# Shaping a minibinder against a TPM domain protein

The target is a TPM domain-containing protein from Bacteroidota, and the sequence used here may represent just one domain. Its binding site centres on a strand running from Arg76 to Gly82. On one side lies a helix bearing Met46, Asp47 and Ala50, and on the other a helical surface bearing Asp92, Trp95, Gln96, Tyr99 and Asp100.

Target sequence: MANSLAQDRFPCINALRVESSIASAEKQTSGELRVHIDMNCRGDVMDRVAGLFTALSMHKTEARNGVLIYLAIKDRKFAVIGDGGINEKVQDEFWQSTYDAALPHFKSEDFSTGLCSAIETCGKALSEHFPYCEDDVNELDNGISWGL

The binder has 83 residues and faces this site with its first two strands and its first helix.

Starting binder sequence: MKKILRILVKARVNDDDLLVKFFWIESDDESEDLEAILEKEKEAVKKLLKKLLDSDYDSFSALIEVEDIDTGEKKTGSLKYER

Backbone model:
């Protein structure tokens, strides 16, 4: 997934730093956290993110606690979408704080710091409401999903 | 002049909260009419909800807020379908 083609196509992203942040967040929770990065968003961002949520099977967690973080670098679109289980547990201020943590960094084109800030905020909420459980799933190998 | 927008969508299906979305979007067009942007987003949300919920639902609703983050100007709208 994260490979030399992704590094060539997304030089503004420190993939190792972002992947380490994802791994750190996922160690603390049974929830799923995925990051998808496009260079450009094809079509409407709402449709793109909904399609990615389904394609990455984010809706198939037992506790409905999947969170997808989406960034389109050149089109400057950022979205955070959560399934009903996480939405039921957090207050509306959580989604706002995730956005507020990332936005200043995206405005200054520090995309890696912005992504890591969003990942950390989402990871804290996931760990609070859905603490790690070693059983079910499993494989937490969820590196960055790239729109190549 | 492009705007940087914050768009909040909170949706409900059969009175259950379903999801909350936050966006950072540069507008693609020089129009600064937040109402036109809101109407575009309402249509996108309506398509999405119908696509996700194409069977066996009695109602859905969504609250949509579009904000120009540099000026603080906001427009809100809602969608509703009931039997």
């Amino acid at each position: 997934m994260a490979n030399s083609l992704a590094q060539d196509r997304f030089p503004c992203i420190n993939a190792l730093r972002v992947e380490s942040s994802i791994a750190s967040a996922e160690k603390q929770t049974s929830g799923e956290l995925r990051v998808h990065i496009d260079m450009n968003c094809r079509g409407d961002v709402m449709d793109r993110v909904a399609g990615l949520f389904t394609a990455l099977s984010m809706h198939k967690t037992e506790a409905r606690n999947g969170v997808l973080i989406y960034l389109a670098i050149k089109d400057r679109k950022f979205a955070v979408i959560g399934d009903g289980g996480i939405n039921e547990k957090v207050q509306d201020e959580f989604w706002q704080s995730t956005y507020d943590a990332a936005l200043p960094h995206f405005k200054s084109e520090d995309f890696s710091t912005g992504l890591c800030s969003a990942i950390e905020t989402c990871g804290k909420a996931l760990s609070e409401h859905f603490p790690y459980c070693e059983d079910d799933v499993n494989e937490l190998d969820n590196g960055i999903s790239w729109g190549l | 002049m492009k705007k940087i927008l914050r768009i909040l969508v909170k949706a409900r299906v059969n009175d259950d909260d379903l999801l909350v979305k936050f966006f950072w979007i540069e507008s693609d067009d020089e129009s600064e009419d937040l109402e036109a942007i809101l109407e575009k987003e309402k249509e996108a949300v309506k398509k999405l909800l119908k696509k996700l919920l194409d069977s066996d639902y009695d109602s859905f609703s969504a609250l949509i807020e579009v904000e120009d983050i540099d000026t603080g100007e906001k427009k809100t709208g809602s969608l509703k379908y009931e039997r």

All structures and outcomes here are computed, so experiments might show different effects on binding. Each mutant is compared with the parent sequence, meaning the best design up to that point.

## The binder's two strands and the flanking target helices

The mutant F23K is inferior by the score. In the parent, Phe23 on the binder's second strand rests against target Met46 and Ala79, whereas the lysine version cannot be placed reliably on the target. In this setting, lysine probably fails to replace the nonpolar packing of the ring.

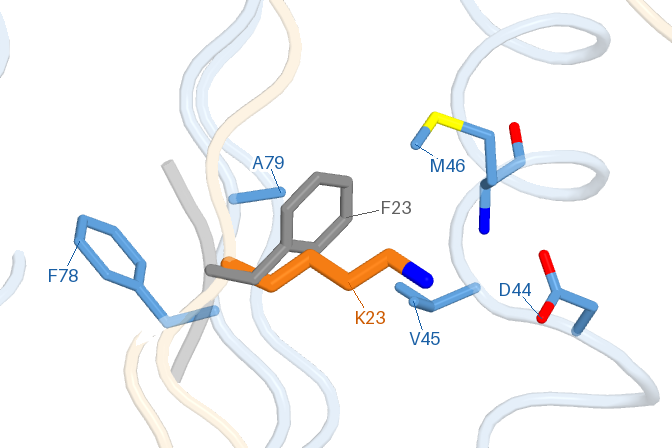
F23K, overlaid on the parent's pose near target Met46 and Ala79, with the old side chain gray, the new one orange and target residues blue. The close-ups each come from a single predicted structure, whose polar contacts are dashed; only those that persist from model to model count as bonds in the text.

Combining L5A+R6L+V9L+L18I gives an inferior score. Of the original binder residues, only Val9 packs appreciably, against target Met46. Leu5, Arg6 and Leu18 merely graze target Tyr99, Gln96 and the Asp83–Gly84 pair, respectively. The mutant has no dependable modelled complex, and the loss cannot be assigned to one edit.

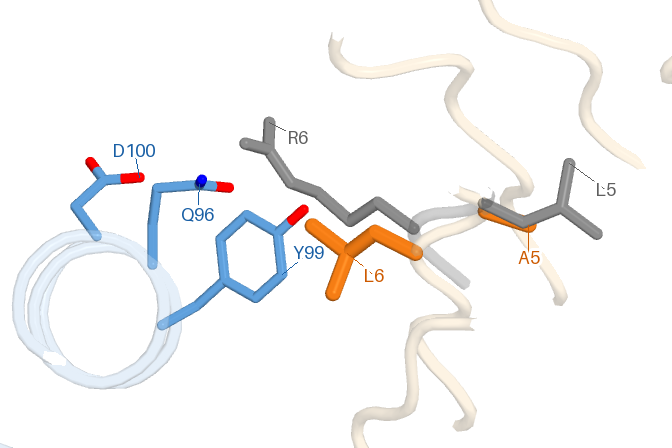
R6L and L5A beside target Gln96, Tyr99 and Asp100.

D17E leaves the score essentially unchanged. Binder Asp17, on the second strand, lightly touches target Asn87, while the longer glutamate keeps the charge but finds no lasting partner. That marginal contact appears to matter little, and the parent sequence is retained.

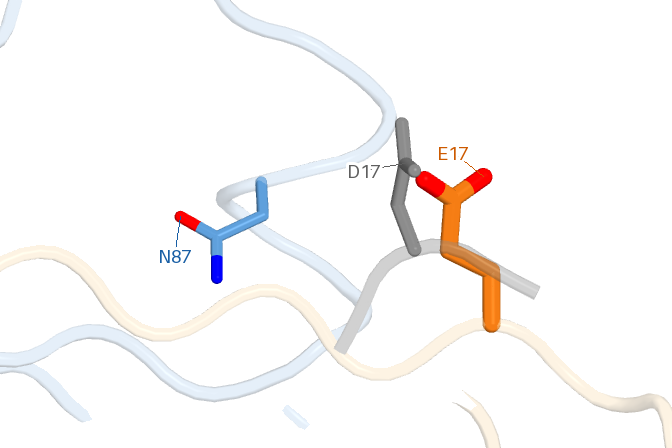
D17E near target Asn87.

By the score, L5I+F23W+A44E+D70N is inferior. Binder Leu5 and Ala44 originally skim target Tyr99 and Asp44, Phe23 packs against the target, and loop residue Asp70 has no stable contact. No convincing arrangement emerges for the mutant. The larger tryptophan might crowd target Met46, or the new glutamate might repel target Asp44, but neither effect is isolated.

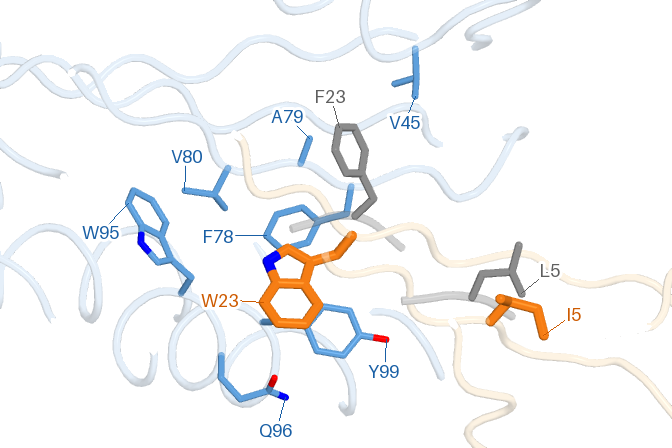
F23W and L5I with target Val45, Phe78, Ala79, Trp95 and Tyr99.

The single edit K10I scores as inferior to the parent. Lys10, on the binder's first strand, only just reaches target Asp92, yet with isoleucine the binder's placement becomes uncertain. Opposite charges attract without close packing, so the lysine may contribute more than its slight contact suggests.

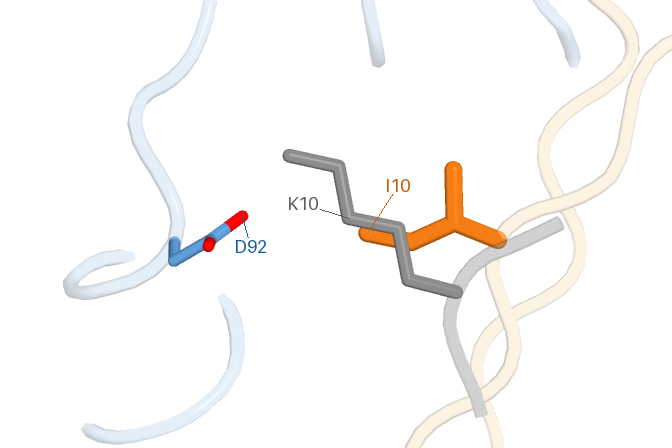
K10I next to target Asp92.

With R6K, the score is about level. Binder Arg6 brushes target Gln96, and lysine forms a hydrogen bond to it while preserving the positive charge. An exposed hydrogen bond competes with water, which may explain the lack of benefit. The starting design remains the parent sequence.

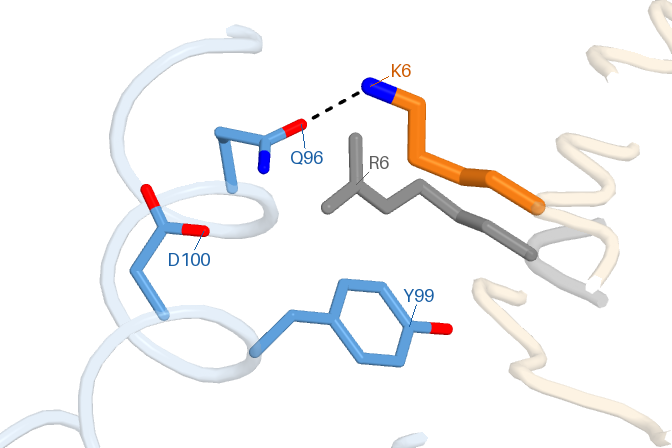
R6K with target Gln96, Tyr99 and Asp100.

## The binder helix and the surface around target Met46

K21I+L48I is superior by the score. On the binder's second strand, Lys21 lies against target Ile81, while its replacement only grazes Val80 and Ile81. On the binder helix, Ile48 keeps leucine's contacts with target Met46 and Ala50 and adds Asp47.

Removing a charge beside a nonpolar residue may help, as may isoleucine's preference for strands or the altered helix packing. Their contributions cannot be separated, and both edits enter the parent sequence.

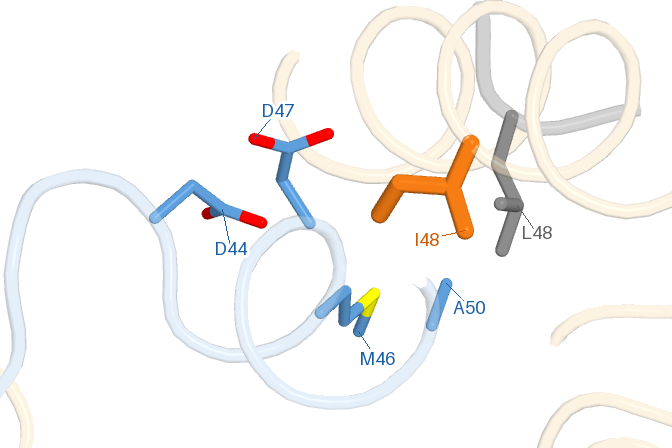
L48I among target Asp44, Met46, Asp47 and Ala50.

The mutant I7R+I48Q is far inferior by the score. In the parent, binder Ile7 on the first strand skims target Met46, and binder Ile48 covers target Met46, Asp47 and Ala50. With both replaced, no reliable complex is predicted. Two polar side chains plausibly spoil the nonpolar surroundings of the methionine, although they could also disturb the binder's own core.

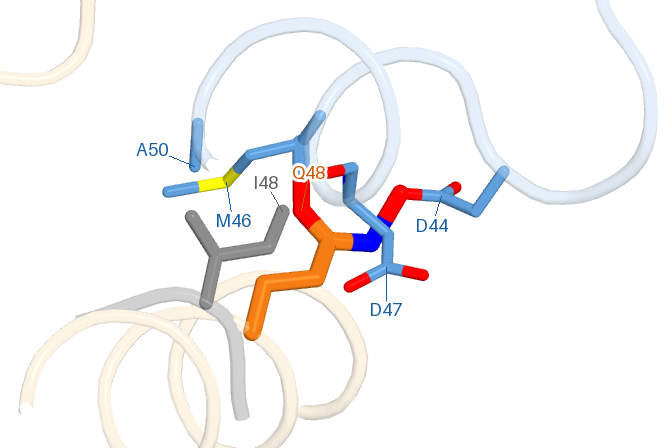
I48Q facing target Met46, Asp47 and Ala50.

## Along the target strand

L18A proves superior by the score. Binder Leu18 has only glancing contacts with target Arg64, Asp83 and Gly84, whereas Ala18 makes a backbone-to-backbone hydrogen bond with Gly84. The smaller side chain probably lets the two main chains approach.

Other contacts shift as well. Binder Leu8 now packs against target Asp92 and Trp95, binder Leu19 meets target Phe53, and binder Glu41 no longer sits near the like charge of target Asp44. The edit is carried forward.

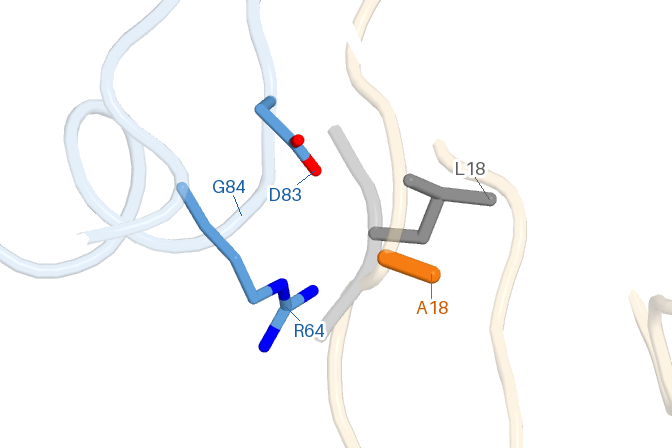
L18A beside target Arg64, Asp83 and Gly84.

W24V gives a superior score and joins the parent sequence. Valine preserves this binder position's backbone hydrogen bond with target Phe78 and its packing against Phe78 and Tyr99, though the hydrogen bond to Tyr99 disappears. Binder Ile21 gains contact with target Met46, while binder Phe23 loses target Val49. The large ring seems unnecessary, and valine, which favors strands, may support the pairing better.

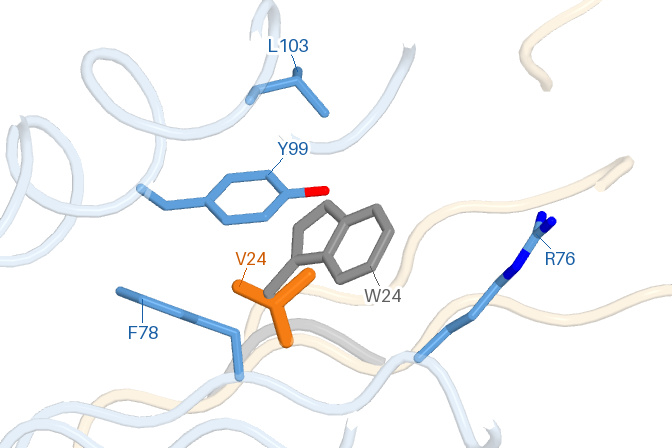
W24V with target Arg76, Phe78, Tyr99 and Leu103.

D17P makes no appreciable difference to the score. In the current parent, binder Asp17 hydrogen-bonds to target Asn87, whereas proline leans on Glu88. The backbone of binder Ala18 exchanges its bonds to target Arg64 and Gly84 for one to Asn87, and binder Ile21 loses target Met46. Gains and losses appear to cancel, and the edit is not kept here.

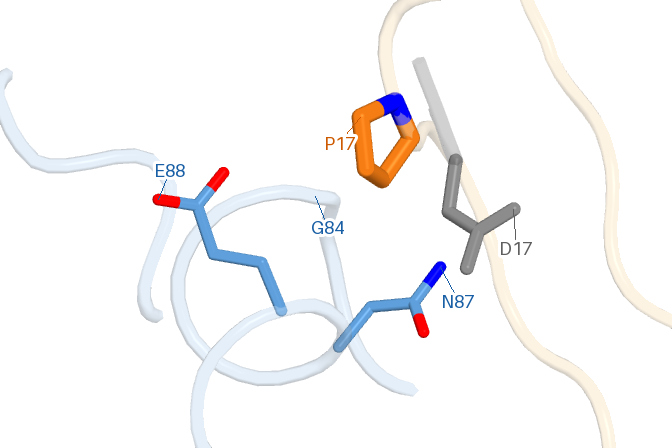
D17P near target Gly84, Asn87 and Glu88.

The score for F22Q is roughly equal to the parent's. Binder Phe22 lies against target Trp95, Gln96 and Tyr99 and pairs through its backbone with Val80. Glutamine keeps that pairing and the Trp95 contact, adding hydrogen bonds to target Thr98 and the backbone of Trp95 and Gln96. Amid several shifts elsewhere, these bonds may compensate for the missing ring. The parent keeps phenylalanine.

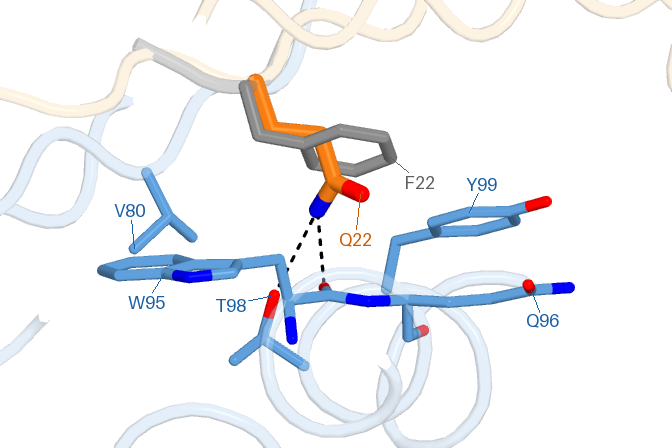
F22Q among target Val80, Trp95, Gln96, Thr98 and Tyr99.

K10P+A18L+K51S+L52A is far inferior by the score. In the parent, binder Lys10 forms a salt bridge with target Asp92, and the backbone of binder Ala18 bonds to target Arg64 and Gly84. On the binder helix, Lys51 grazes target Asp47 and Leu52 packs against target Met46.

The mutant yields no trustworthy pose, and several causes are plausible. Proline removes both a charge and a backbone hydrogen-bond donor from a strand, leucine reverses the favorable L18A edit, and the shorter helix residues offer less surface to the target.

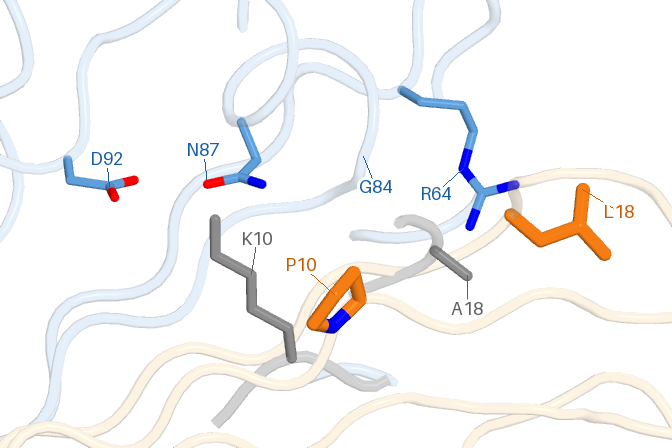
A18L and K10P with target Arg64, Gly84, Asn87 and Asp92.

For F22I, the score is far inferior to that of the parent sequence. Isoleucine retains the backbone bond to target Val80 and contact with Trp95, but gives up Gln96 and Tyr99. Binder Leu8 also loses target Trp95, and binder Val9 and Ile21 lose target Met46, although binder Ile7 gains it. Since glutamine is tolerated here, reach and shape probably matter more than hydrophobicity: isoleucine branches near the backbone and offers no compensating hydrogen bonds.

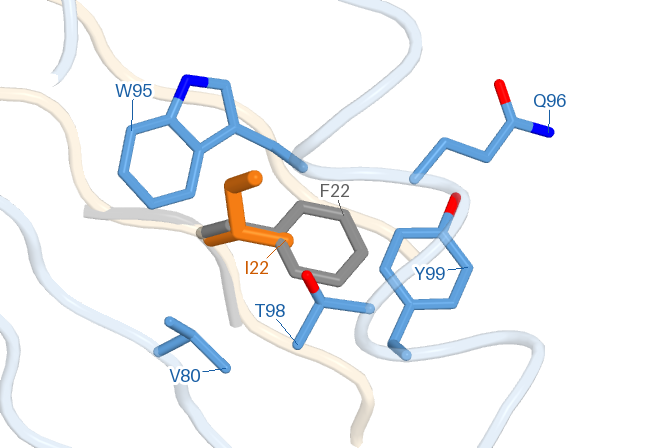
F22I beside target Val80, Trp95, Gln96 and Tyr99.

## Both faces of the paired strands

The mutant R6K+D17P+F23R+K47S is far superior by the score. Where binder Arg6 only brushes target Gln96 and Tyr99, Lys6 packs against Gln96 and forms a salt bridge with Asp100. Binder Pro17 again meets target Glu88, with the Ala18 backbone switching to target Asn87. Binder Arg23 keeps phenylalanine's contacts with target Val45 and Met46 but loses Ala79. Binder position 47, on the helix, has no stable target contact before or after.

Arginine may suit its place because it can pack through its long side chain while bringing positive charge to an acidic neighborhood, though no salt bridge is seen. Lysine's poor result there in the starting design suggests that charge alone is insufficient. R6K and D17P are each neutral in earlier parents, so the gain may come from the other edits or from the combination. All four are carried forward.

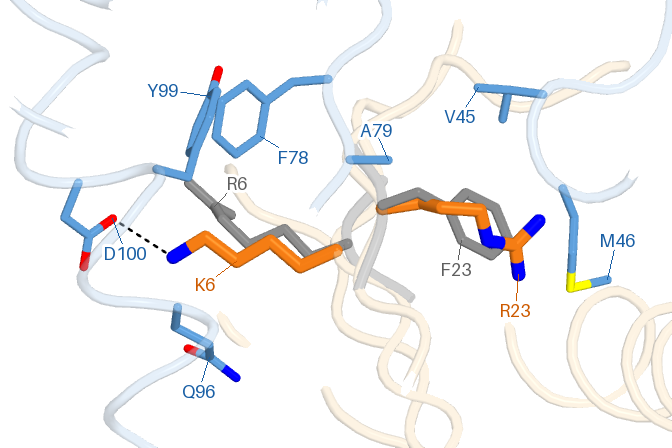
F23R and R6K with target Val45, Met46, Ala79, Gln96 and Asp100.

L19Q+V20M comes out inferior by the score. Binder Gln19 keeps leucine's contact with target Ile81, adding packing against Phe53 and a hydrogen bond to Asp83. Binder Met20 retains valine's backbone bond to target Gly82 and contacts with Asn87 and Trp95, and also packs against Ile81 and Gly82. The contacts, which grow richer, do not explain the decline.

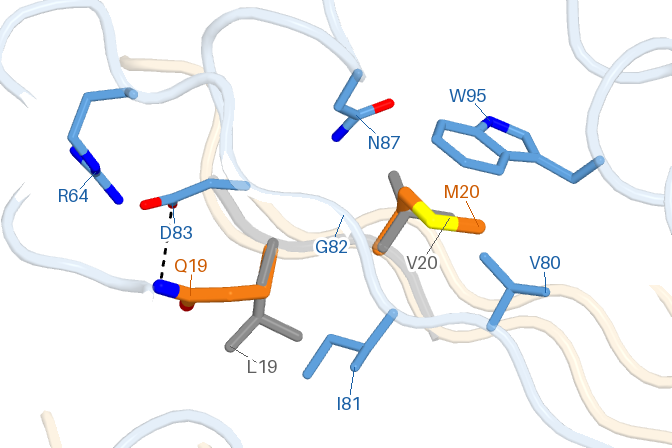
V20M and L19Q near target Ile81, Gly82, Asp83, Asn87 and Trp95.

By the score, L19Y+F22Y+V45L+L52V is far inferior. Binder positions 19 and 45 keep their respective target partners, Ile81 and Met46. Binder Tyr22 still meets target Val80, Trp95 and Gln96 but loses Phe78 and Tyr99, and binder Val52 lacks leucine's faint contact with target Ala50 and Thr54. The added hydroxyl at position 22 may fit poorly, although the accompanying edits prevent a firm assignment.

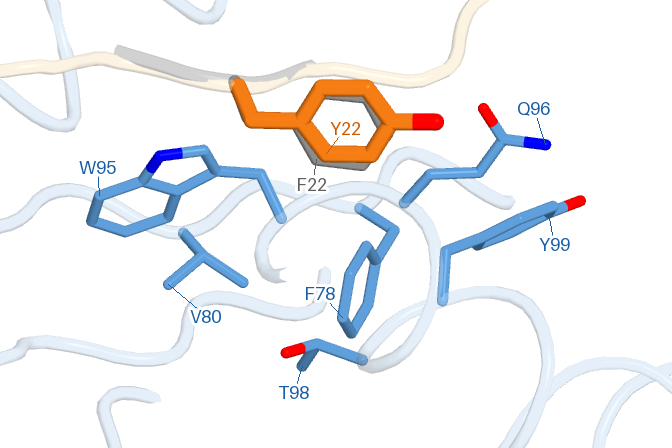
F22Y among target Phe78, Val80, Trp95, Gln96 and Tyr99.

## The interface as a whole

The best design is the mutant produced by R6K+D17P+F23R+K47S, which also inherits K21I+L48I, L18A and W24V. It is far superior to the starting design by the score, and its interface is predicted with confidence.

Final binder sequence: MKKILKILVKARVNDDPALVIFRVIESDDESEDLEAILEKEKEAVKSILKKLLDSDYDSFSALIEVEDIDTGEKKTGSLKYER

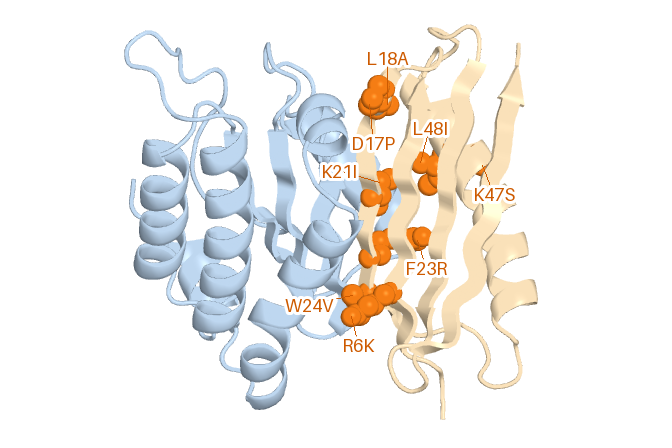
The final complex, with the target pale blue, the binder pale orange and side chains that differ from the start as orange spheres.

The predictions favor a binder strand that pairs with the target's, through backbone bonds from binder Val20, Phe22 and Val24 to target Gly82, Val80 and Phe78. Compact side chains are preferred toward its ends, alanine at 18 and valine at 24. Position 22 calls for a side chain that fits among target Phe78, Trp95, Gln96 and Tyr99, as phenylalanine does, with hydrogen-bonding glutamine a tolerated alternative. Binder Leu8 and Val20 add nonpolar cover for target Trp95.

Around target Met46, the favored design packs binder Ile21, Val45, Ile48 and the long side chain of Arg23. At the rim, binder Lys6, Lys10 and Lys51 form modelled salt bridges with target Asp100, Asp92 and Asp47, respectively.

Single edits argue against isoleucine at binder positions 10 and 22 and, at least in the starting design, lysine at 23. With less certainty, combined edits argue against polar residues at 7 and 48, proline at 10, tyrosine at 22, and glutamine at 19 together with methionine at 20.